The target was a RimJ/RimL family protein N-acetyltransferase from Paenibacillus.

Target sequence: MESFVIKALDGKKRNEEFPYIVYDKELKKIVGTTRYLRISEQSRNLNIGSTWYSPEVWRTKVNTECKYLLLKFAFEQWEAVRVELITTPDNTRSQKAIERLGAVREGIFRKKYNQRDYIIYSVIDDEWKCVKERLEGFLSDTGTSTRQEVDFMNIRCDCRT

Starting minibinder sequence: MFYLYESDVIDDKDKKPVPEDAERLFSDDDVTLYGLQKDGFLYVYEVDKDGKVISISVTKLDQ

In silico complex, binder last:
């Protein structure tokens, strides 16, 4: 059982961000970053974003495991009712990764941040059990995670809403 | 194996320029990321298109 400490999100002011650094012990390198942002204690909403991973780990389960841990804490400890994920229309890789989680596409934010359009996705608390099972299935897979589109599109999850 | 390290954001008043020994990790039209591993600490610098450091994240490498 791996353990790491995630700071409690309660008691923080709105709009504070909680950054994470992803470090690979075998490569002895920083291989990514991600963060919680747009945190609303009143609404029990937050966003997981500002995410980058080194190409060196694209064939691994790094993105999947990071999303699993961050979503698990958000829903099970922080008691989120909604977690948002955004990406740009030209970032097909990110779109496919978000959709593979079982996140729901809600629309496009027109020039809301950085004068750019963003596609808005969400996962809600009712859906977390199914998303959790999907992610745990990906993580129990013994194969190397690849960028091949077939891997992203072949999800077999029996979700109940 | 990899670790997901919780990190702190350095306050604006304490921000420093990207050290010369930092590695460029990523760059696009909006942002450049730099990484540094030094003296048991991990740093990520976020720099905008004008060269301004807009965020520095830091954590202790606990090993």
């Amino acid at each position: 059982m791996e353990s790491f400490v995630i700071k409690a999100l309660d008691g923080k002011k709105r709009n504070e961000e909680f950054p994470y650094i992803v470090y690979d012990k075998e490569l002895k390198k920083i291989v990514g970053t991600t963060r919680y942002l747009r945190i609303s204690e009143q609404s029990r909403n937050l966003n997981i974003g500002s995410t980058w991973y080194s190409p060196e780990v694209w064939r691994t389960k790094v993105n999947t495991e990071c999303k699993y841990l961050l979503l698990k804490f958000a829903f099970e400890q922080w008691e989120a009712v909604r977690v948002e994920l955004i990406t740009t229309p030209d970032n097909t890789r990110s779109q496919k990764a978000i959709e593979r989680l079982g996140a729901v596409r809600e629309g496009i934010f027109r020039k809301k941040y950085n004068q750019r359009d963003y596609i808005i996705y969400s996962v809600i608390d009712d859906e977390w059990k199914c998303v959790k099972e999907r992610l745990e299935g990906f993580l129990s897979d013994t194969g190397t995670s690849t960028r091949q589109e077939v891997d992203f599109m072949n999800i077999r999850c029996d979700c109940r809403t | 194996m990899f670790y997901l390290y919780e990190s702190d954001v350095i306050d604006d008043k304490d921000k420093k320029p990207v050290p010369e020994d930092a590695e460029r990790l990523f760059s696009d039209d909006d942002v450049t990321l730099y990484g540094l591993q030094k003296d048991g600490f991990l740093y990520v610098y976020e720099v905008d298109k004008d060269g301004k450091v807009i965020s520095i994240s830091v954590t202790k490498l606990d090993q």

Every structure and binding outcome described here was computationally predicted, not measured.

## Mutant 1

The swaps were L4F, S7F and L42A. Binder Leu4, in the first strand, had contacted target Tyr20, Cys66, Leu69 and Leu70; binder Ser7 had hydrogen-bonded to target Pro19; and binder Leu42 had covered target Ile21, Tyr23 and Ile30. With these swaps, predicted affinity fell sharply. No reliable binding mode emerged, perhaps because phenylalanine fitted poorly and alanine removed hydrophobic packing.

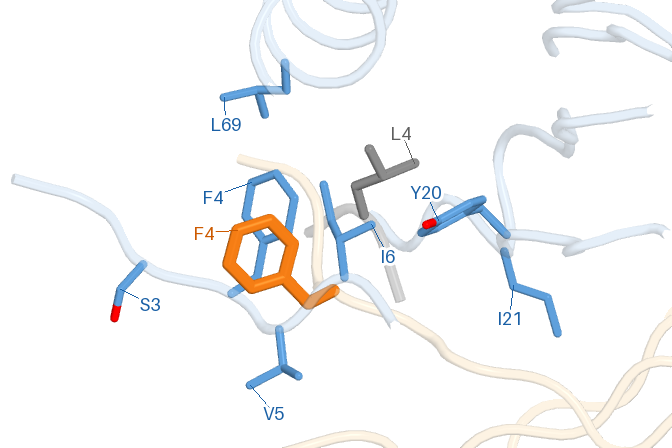
L4F overlaid on the earlier pose (old side chain gray, new orange), near target Tyr20, Ile21 and Leu69 (blue). Throughout, dashed lines are the polar contacts of just the one model drawn; the description keeps to bonds found in a majority of the models.

## Mutant 2

Y3K and E6R altered the first strand, where the old side chains had hydrogen-bonded to target Lys25 and Lys7, respectively. The binder bearing both was predicted to outperform the starting design, and both were carried forward. Binder Lys3 kept the backbone pairing with target Tyr23, while binder Arg6 lay against target Phe18 and Tyr20. Arginine's attraction to aromatic rings may have contributed.

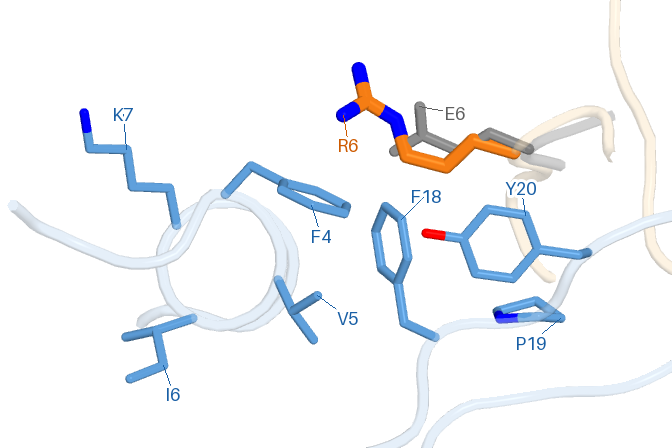
E6R near target Lys7, Phe18 and Tyr20.

## Mutant 3

D11W changed a loop residue without lasting target contacts, and L33V a third-strand residue touching target Trp52. The prediction flagged an affinity loss. Binder Trp11 found no steady partner, binder Val33 still reached target Trp52, and the binder shifted position, possibly to accommodate the shorter side chain.

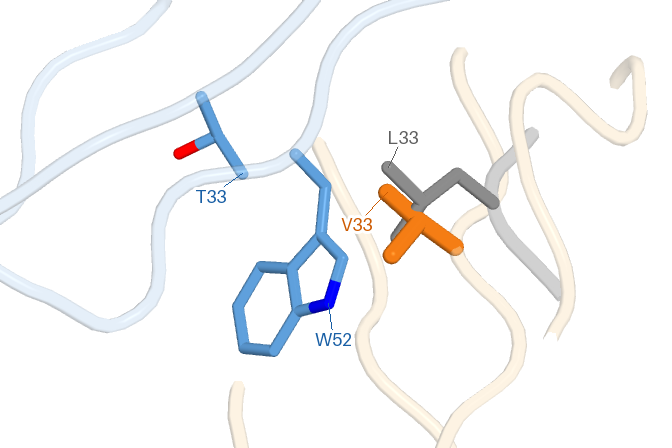
L33V near target Thr33 and Trp52.

## Mutant 4

L4A replaced the leucine contacting target Tyr20, Cys66 and Leu70, and Y43R a fourth-strand tyrosine grazing target Ile21 and Ile30. Engineered into the best design so far, the pair greatly loosened predicted binding. The binder could not be placed reliably; alanine was probably too small for the leucine's hydrophobic site.

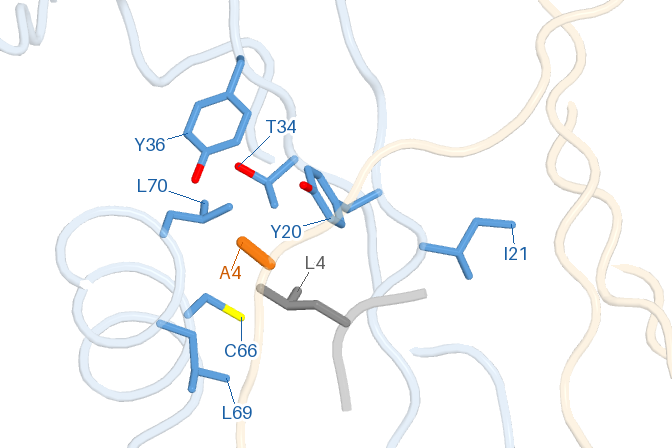
L4A overlaid on the earlier pose, near target Tyr20, Cys66 and Leu70.

## Mutant 5

F2V and L4S changed first-strand residues facing a target helix, the former at Val62 and Glu65, the latter at Cys66 and Leu70. With both installed, the binder was predicted to be far inferior. No dependable complex emerged, plausibly because both replacements offered less nonpolar surface to bury.

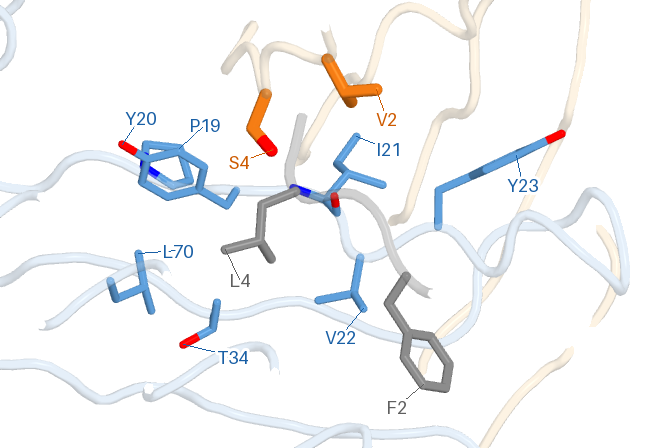
F2V and L4S overlaid on the earlier pose, near target Tyr20, Val22 and Leu70.

## Mutant 6

E23F and L25R replaced second-strand residues lightly touching target Lys29 and Ile30, respectively. With these swaps, computed affinity dropped steeply. The binding mode was uncertain, but removing an acid and adding a base near a target lysine may have been unfavorable.

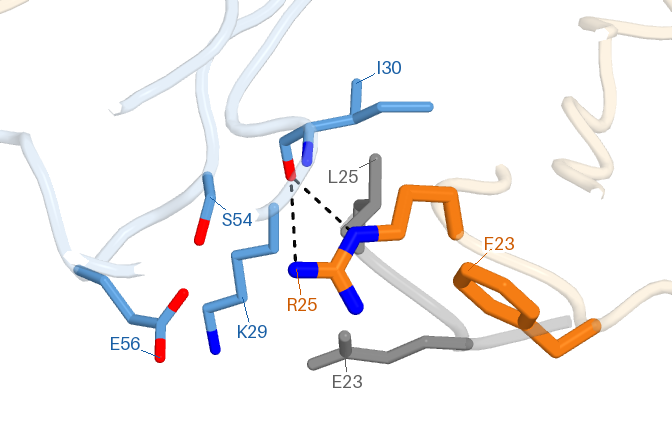
E23F and L25R near target Lys29, Ile30, Ser54 and Glu56.

## Mutant 7

M1Y changed the terminal residue, whose backbone paired with target Lys25, and L33V shortened the leucine beside target Trp52. The binder bearing them underperformed the best design so far in the prediction. Both contacts persisted, although side-chain packing against target Lys25 disappeared. The two L33V mutants together suggested, without isolating it, that valine suited this position poorly.

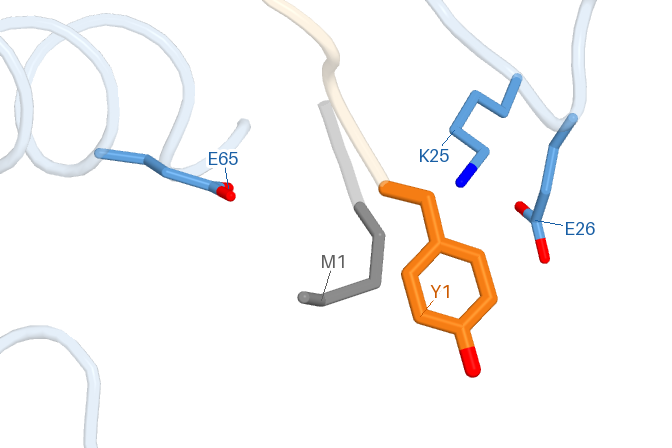
M1Y near target Lys25, Glu26 and Glu65.

## Mutant 8

This mutant combined F26I, V44R and E46D. Binder Phe26 had contacted target Trp52, binder Val44 had rested on target Ile21 and Ile30, and binder Glu46 had skimmed target Arg35. A large affinity loss was flagged by the prediction. No trustworthy placement resulted; forcing a charged arginine against the isoleucines was one likely cause.

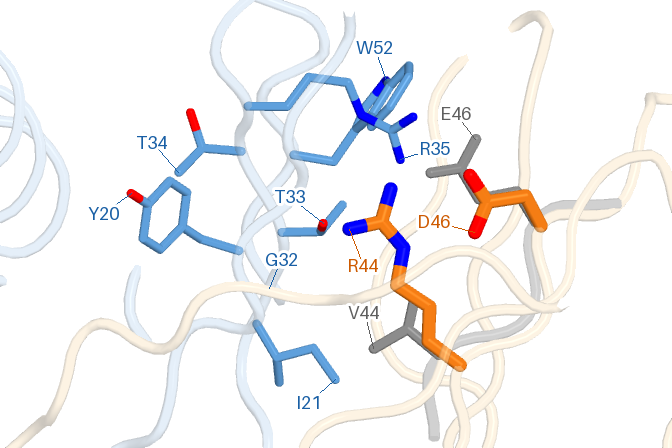
V44R and E46D overlaid on the earlier pose, near target Ile21, Thr33 and Arg35.

## Mutant 9

L25A, L33F and S57T altered strand residues that had touched target Ile30 (faintly), Trp52 and Pro19, respectively. Introduced into the best design so far, they greatly weakened modelled binding. The new residues kept those partners, but binder Ser7 and Val44 lost contact with target Ile21, suggesting poorer seating on the target's sheet.

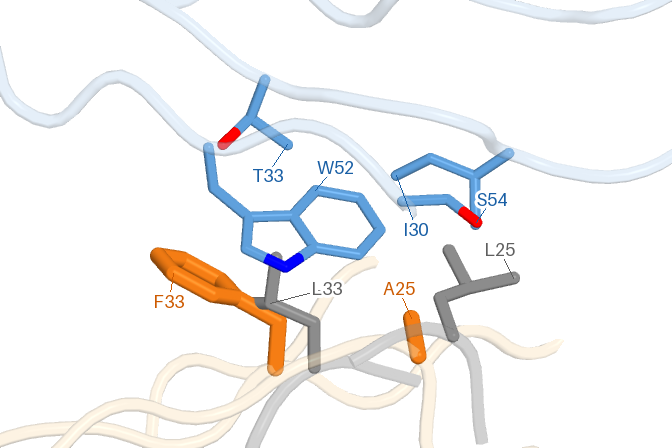
L33F and L25A near target Ile30, Thr33 and Trp52.

## Mutant 10

The swaps were Y5L, L25H and L42F. Binder Tyr5 had leaned on target Tyr23, binder Leu25 had grazed target Ile30, and binder Leu42 had covered target Ile21, Tyr23 and Ile30. With all three installed, the binder was expected to be much poorer. Binder Leu5 added packing against target Ile21 and binder His25 reached target Trp52, but the binder moved, separating its Phe42 from target Tyr23 and its Leu33 from target Trp52. The new contacts apparently did not compensate.

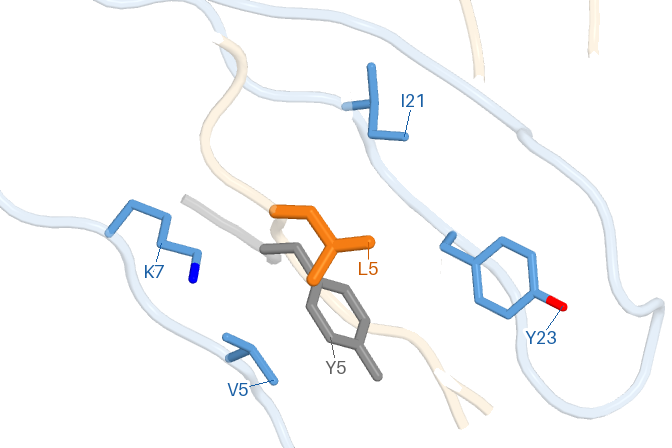
Y5L near target Ile21 and Tyr23.

## Mutant 11

L4F enlarged the leucine against target Tyr20, Cys66 and Leu70, while L36K changed a third-strand residue marginally touching target Ile30. With this pair, predicted affinity fell markedly. Binder Phe4 kept target Cys66 but traded its other partners for target Phe4, Val22 and Glu65; binder Lys36 had no steady contact. The ring may not have fitted the leucine's site.

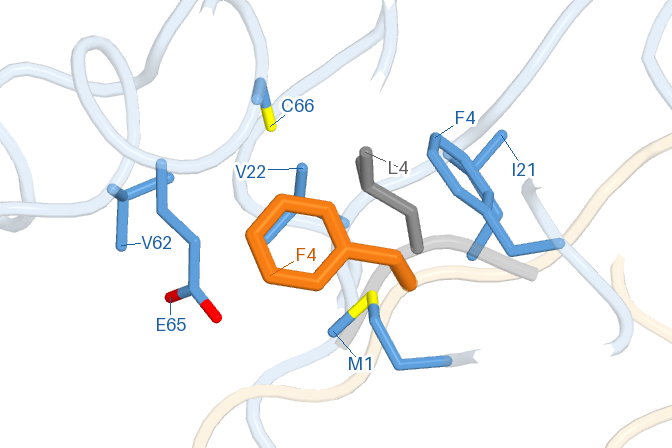
L4F near target Phe4, Val22, Glu65 and Cys66.

## Mutant 12

S7A removed a loop hydroxyl bonded to the backbone of target Pro19, and F26Y added a hydroxyl to the ring contacting target Trp52. The binder bearing both was predicted to outperform the best design so far, and replaced it. Binder Ala7 retained its backbone pairing and nestled against target Pro19 and Ile21, while binder Tyr26 spanned target Trp52, Tyr53 and Trp58. Either the nonpolar fit or the broader aromatic contact could have helped.

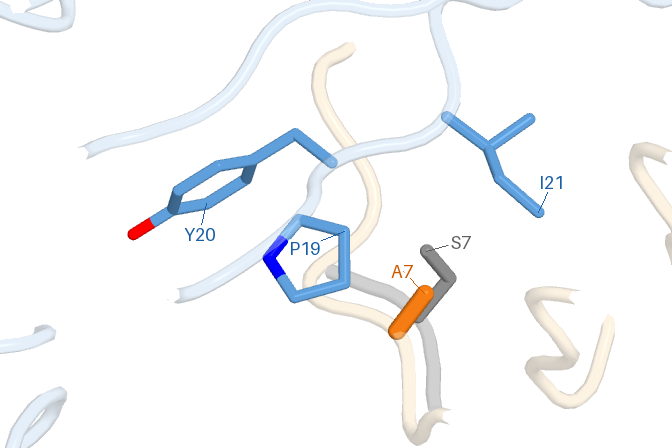
S7A near target Pro19, Tyr20 and Ile21.

## Mutant 13

M1S changed the residue paired with target Lys25, and S57E a fifth-strand serine touching target Ile21. The prediction flagged essentially no affinity change, and neither swap was retained. Binder Ser1 added a hydrogen bond to target Glu26, and binder Glu57 formed a salt bridge with target Arg35. Reduced packing around binder Phe2 may have offset these gains.

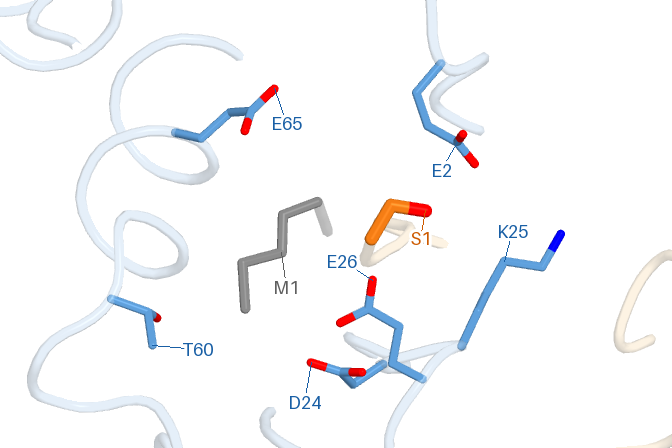
M1S near target Asp24, Lys25 and Glu26.

## Mutant 14

This mutant combined F2S, E23Q and L42Q. Binder Phe2 had contacted a target patch including Val31, Val57 and Val62; binder Glu23 had formed a salt bridge with target Lys29; and binder Leu42 had covered target Ile21, Tyr23 and Ile30. Built into the best design so far, the swaps severely loosened predicted binding. Binder Ser2 hydrogen-bonded to target Glu65, binder Gln23 lost the bridge, and binder Gln42 retained only target Ile30. Polar contacts probably could not replace the lost burial and charge pairing.

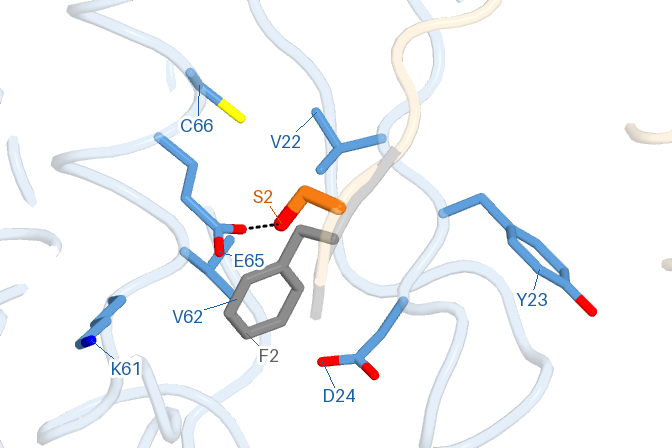
F2S near target Asp24, Val62 and Glu65.

## Mutant 15

E23L removed the acid lying near target Lys29 and Glu56, and S55D changed a fifth-strand serine grazing target Arg35. With these installed, the binder was computed to be far inferior. Its placement was unreliable; losing the bridge to the lysine may have outweighed any relief from like-charge repulsion.

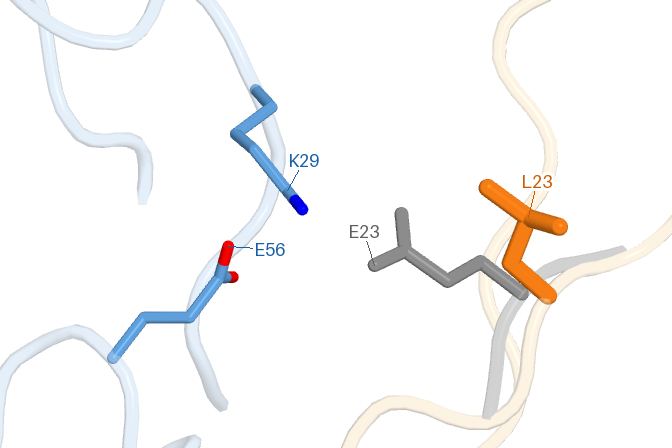
E23L overlaid on the earlier pose, near target Lys29 and Glu56.

## Mutant 16

D21N changed a loop residue without steady contacts, while L33F replaced the leucine against target Thr33 and Trp52, and S57E the serine against target Ile21. With these swaps, predicted affinity rose, and all three were kept. Binder Asn21 remained unengaged, binder Phe33 and Leu25 contacted target Trp52, and binder Glu57 paired with target Arg35. Aromatic packing and charge pairing may have cooperated, since neither L33F nor S57E had brought improvement in its earlier combination.

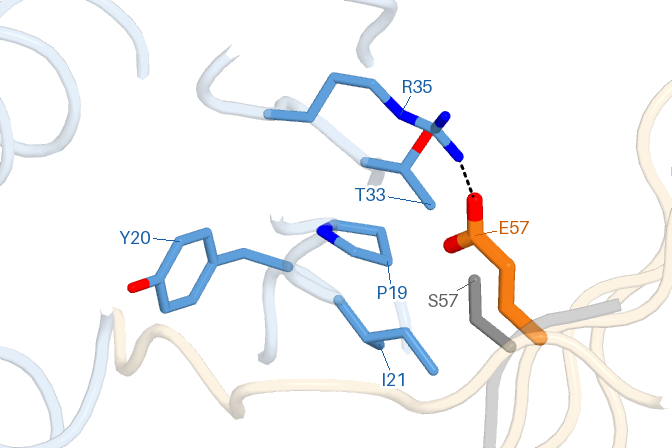
S57E near target Pro19, Ile21 and Arg35.

## Mutant 17

E23L removed the partner of target Lys29, and L25Y enlarged a leucine lying against target Ile30 and Trp52. The binder bearing them was predicted to fall far short of the best design so far. No reliable complex emerged, possibly reflecting a lost salt bridge and crowding by tyrosine.

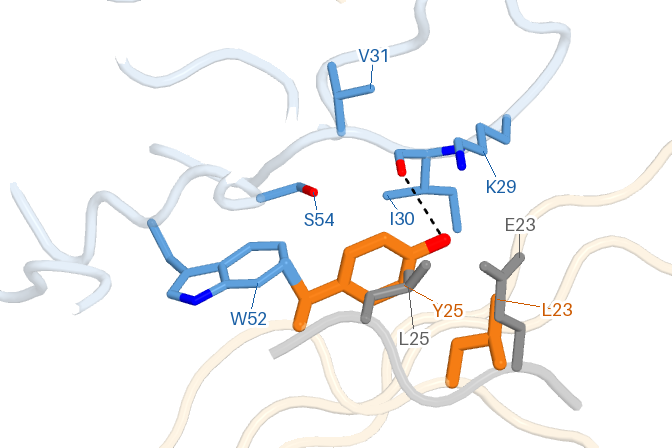
L25Y and E23L near target Lys29, Ile30 and Trp52.

## Mutant 18

K3W, Q37W and L61Y introduced large aromatic residues. Binder Lys3 had lain along target Lys25, binder Gln37 had brushed target Tyr23 and Lys28, and binder Leu61 had contacted target Tyr23. The prediction flagged a large affinity loss. The binding mode was unresolved, although excess bulk around target Tyr23 was a plausible cause.

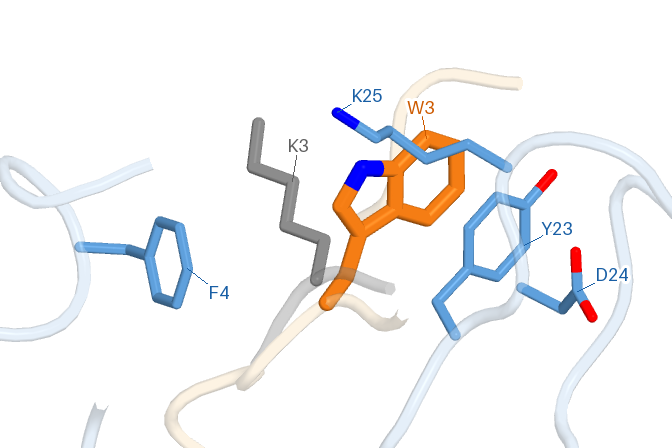
K3W overlaid on the earlier pose, near target Tyr23, Asp24 and Lys25.

## Final design and target preferences

Mutant 16 was the best overall, with far better predicted binding than the start and a confidently modelled interface. It carried Y3K, E6R, S7A, D21N, F26Y, L33F and S57E.

Final sequence: MFKLYRADVIDDKDKKPVPENAERLYSDDDVTFYGLQKDGFLYVYEVDKDGKVISIEVTKLDQ

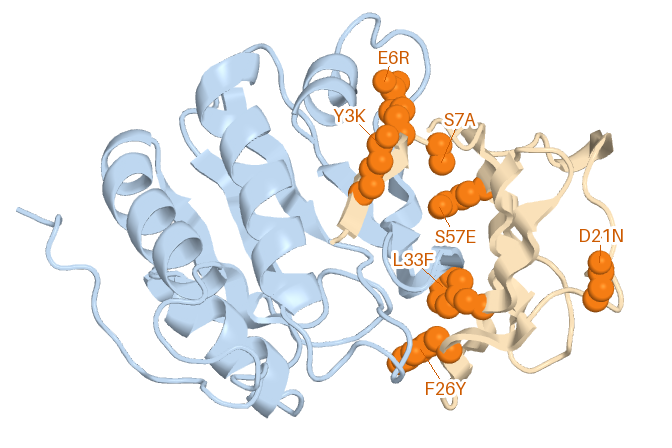
The final complex, with the target pale blue, the binder pale orange and side chains differing from the start as orange spheres.

Because swaps were always combined, preferences at single positions remained inferences. The predictions favored a binder whose first strand and flanking residues paired with the target backbone at Pro19, Ile21, Tyr23 and Lys25. Along this stretch, hydrophobic binder Phe2 and Leu4 met the target helix, binder Arg6 met target aromatic rings, and a small binder Ala7 fitted against target Pro19.

They also favored aliphatic binder Leu42 and Val44 over target Ile21 and Ile30, and binder Leu25 with aromatic Tyr26 and Phe33 around target Trp52. Acidic binder Glu23, Asp30 and Glu57 complemented target Lys29, Arg116 and Arg35, respectively.

The predictions disfavored combinations that shrank binder Phe2, replaced binder Leu4, Leu25 or Leu42, neutralized binder Glu23, put valine at binder position 33 or arginine at 44, or gathered bulky rings around target Tyr23.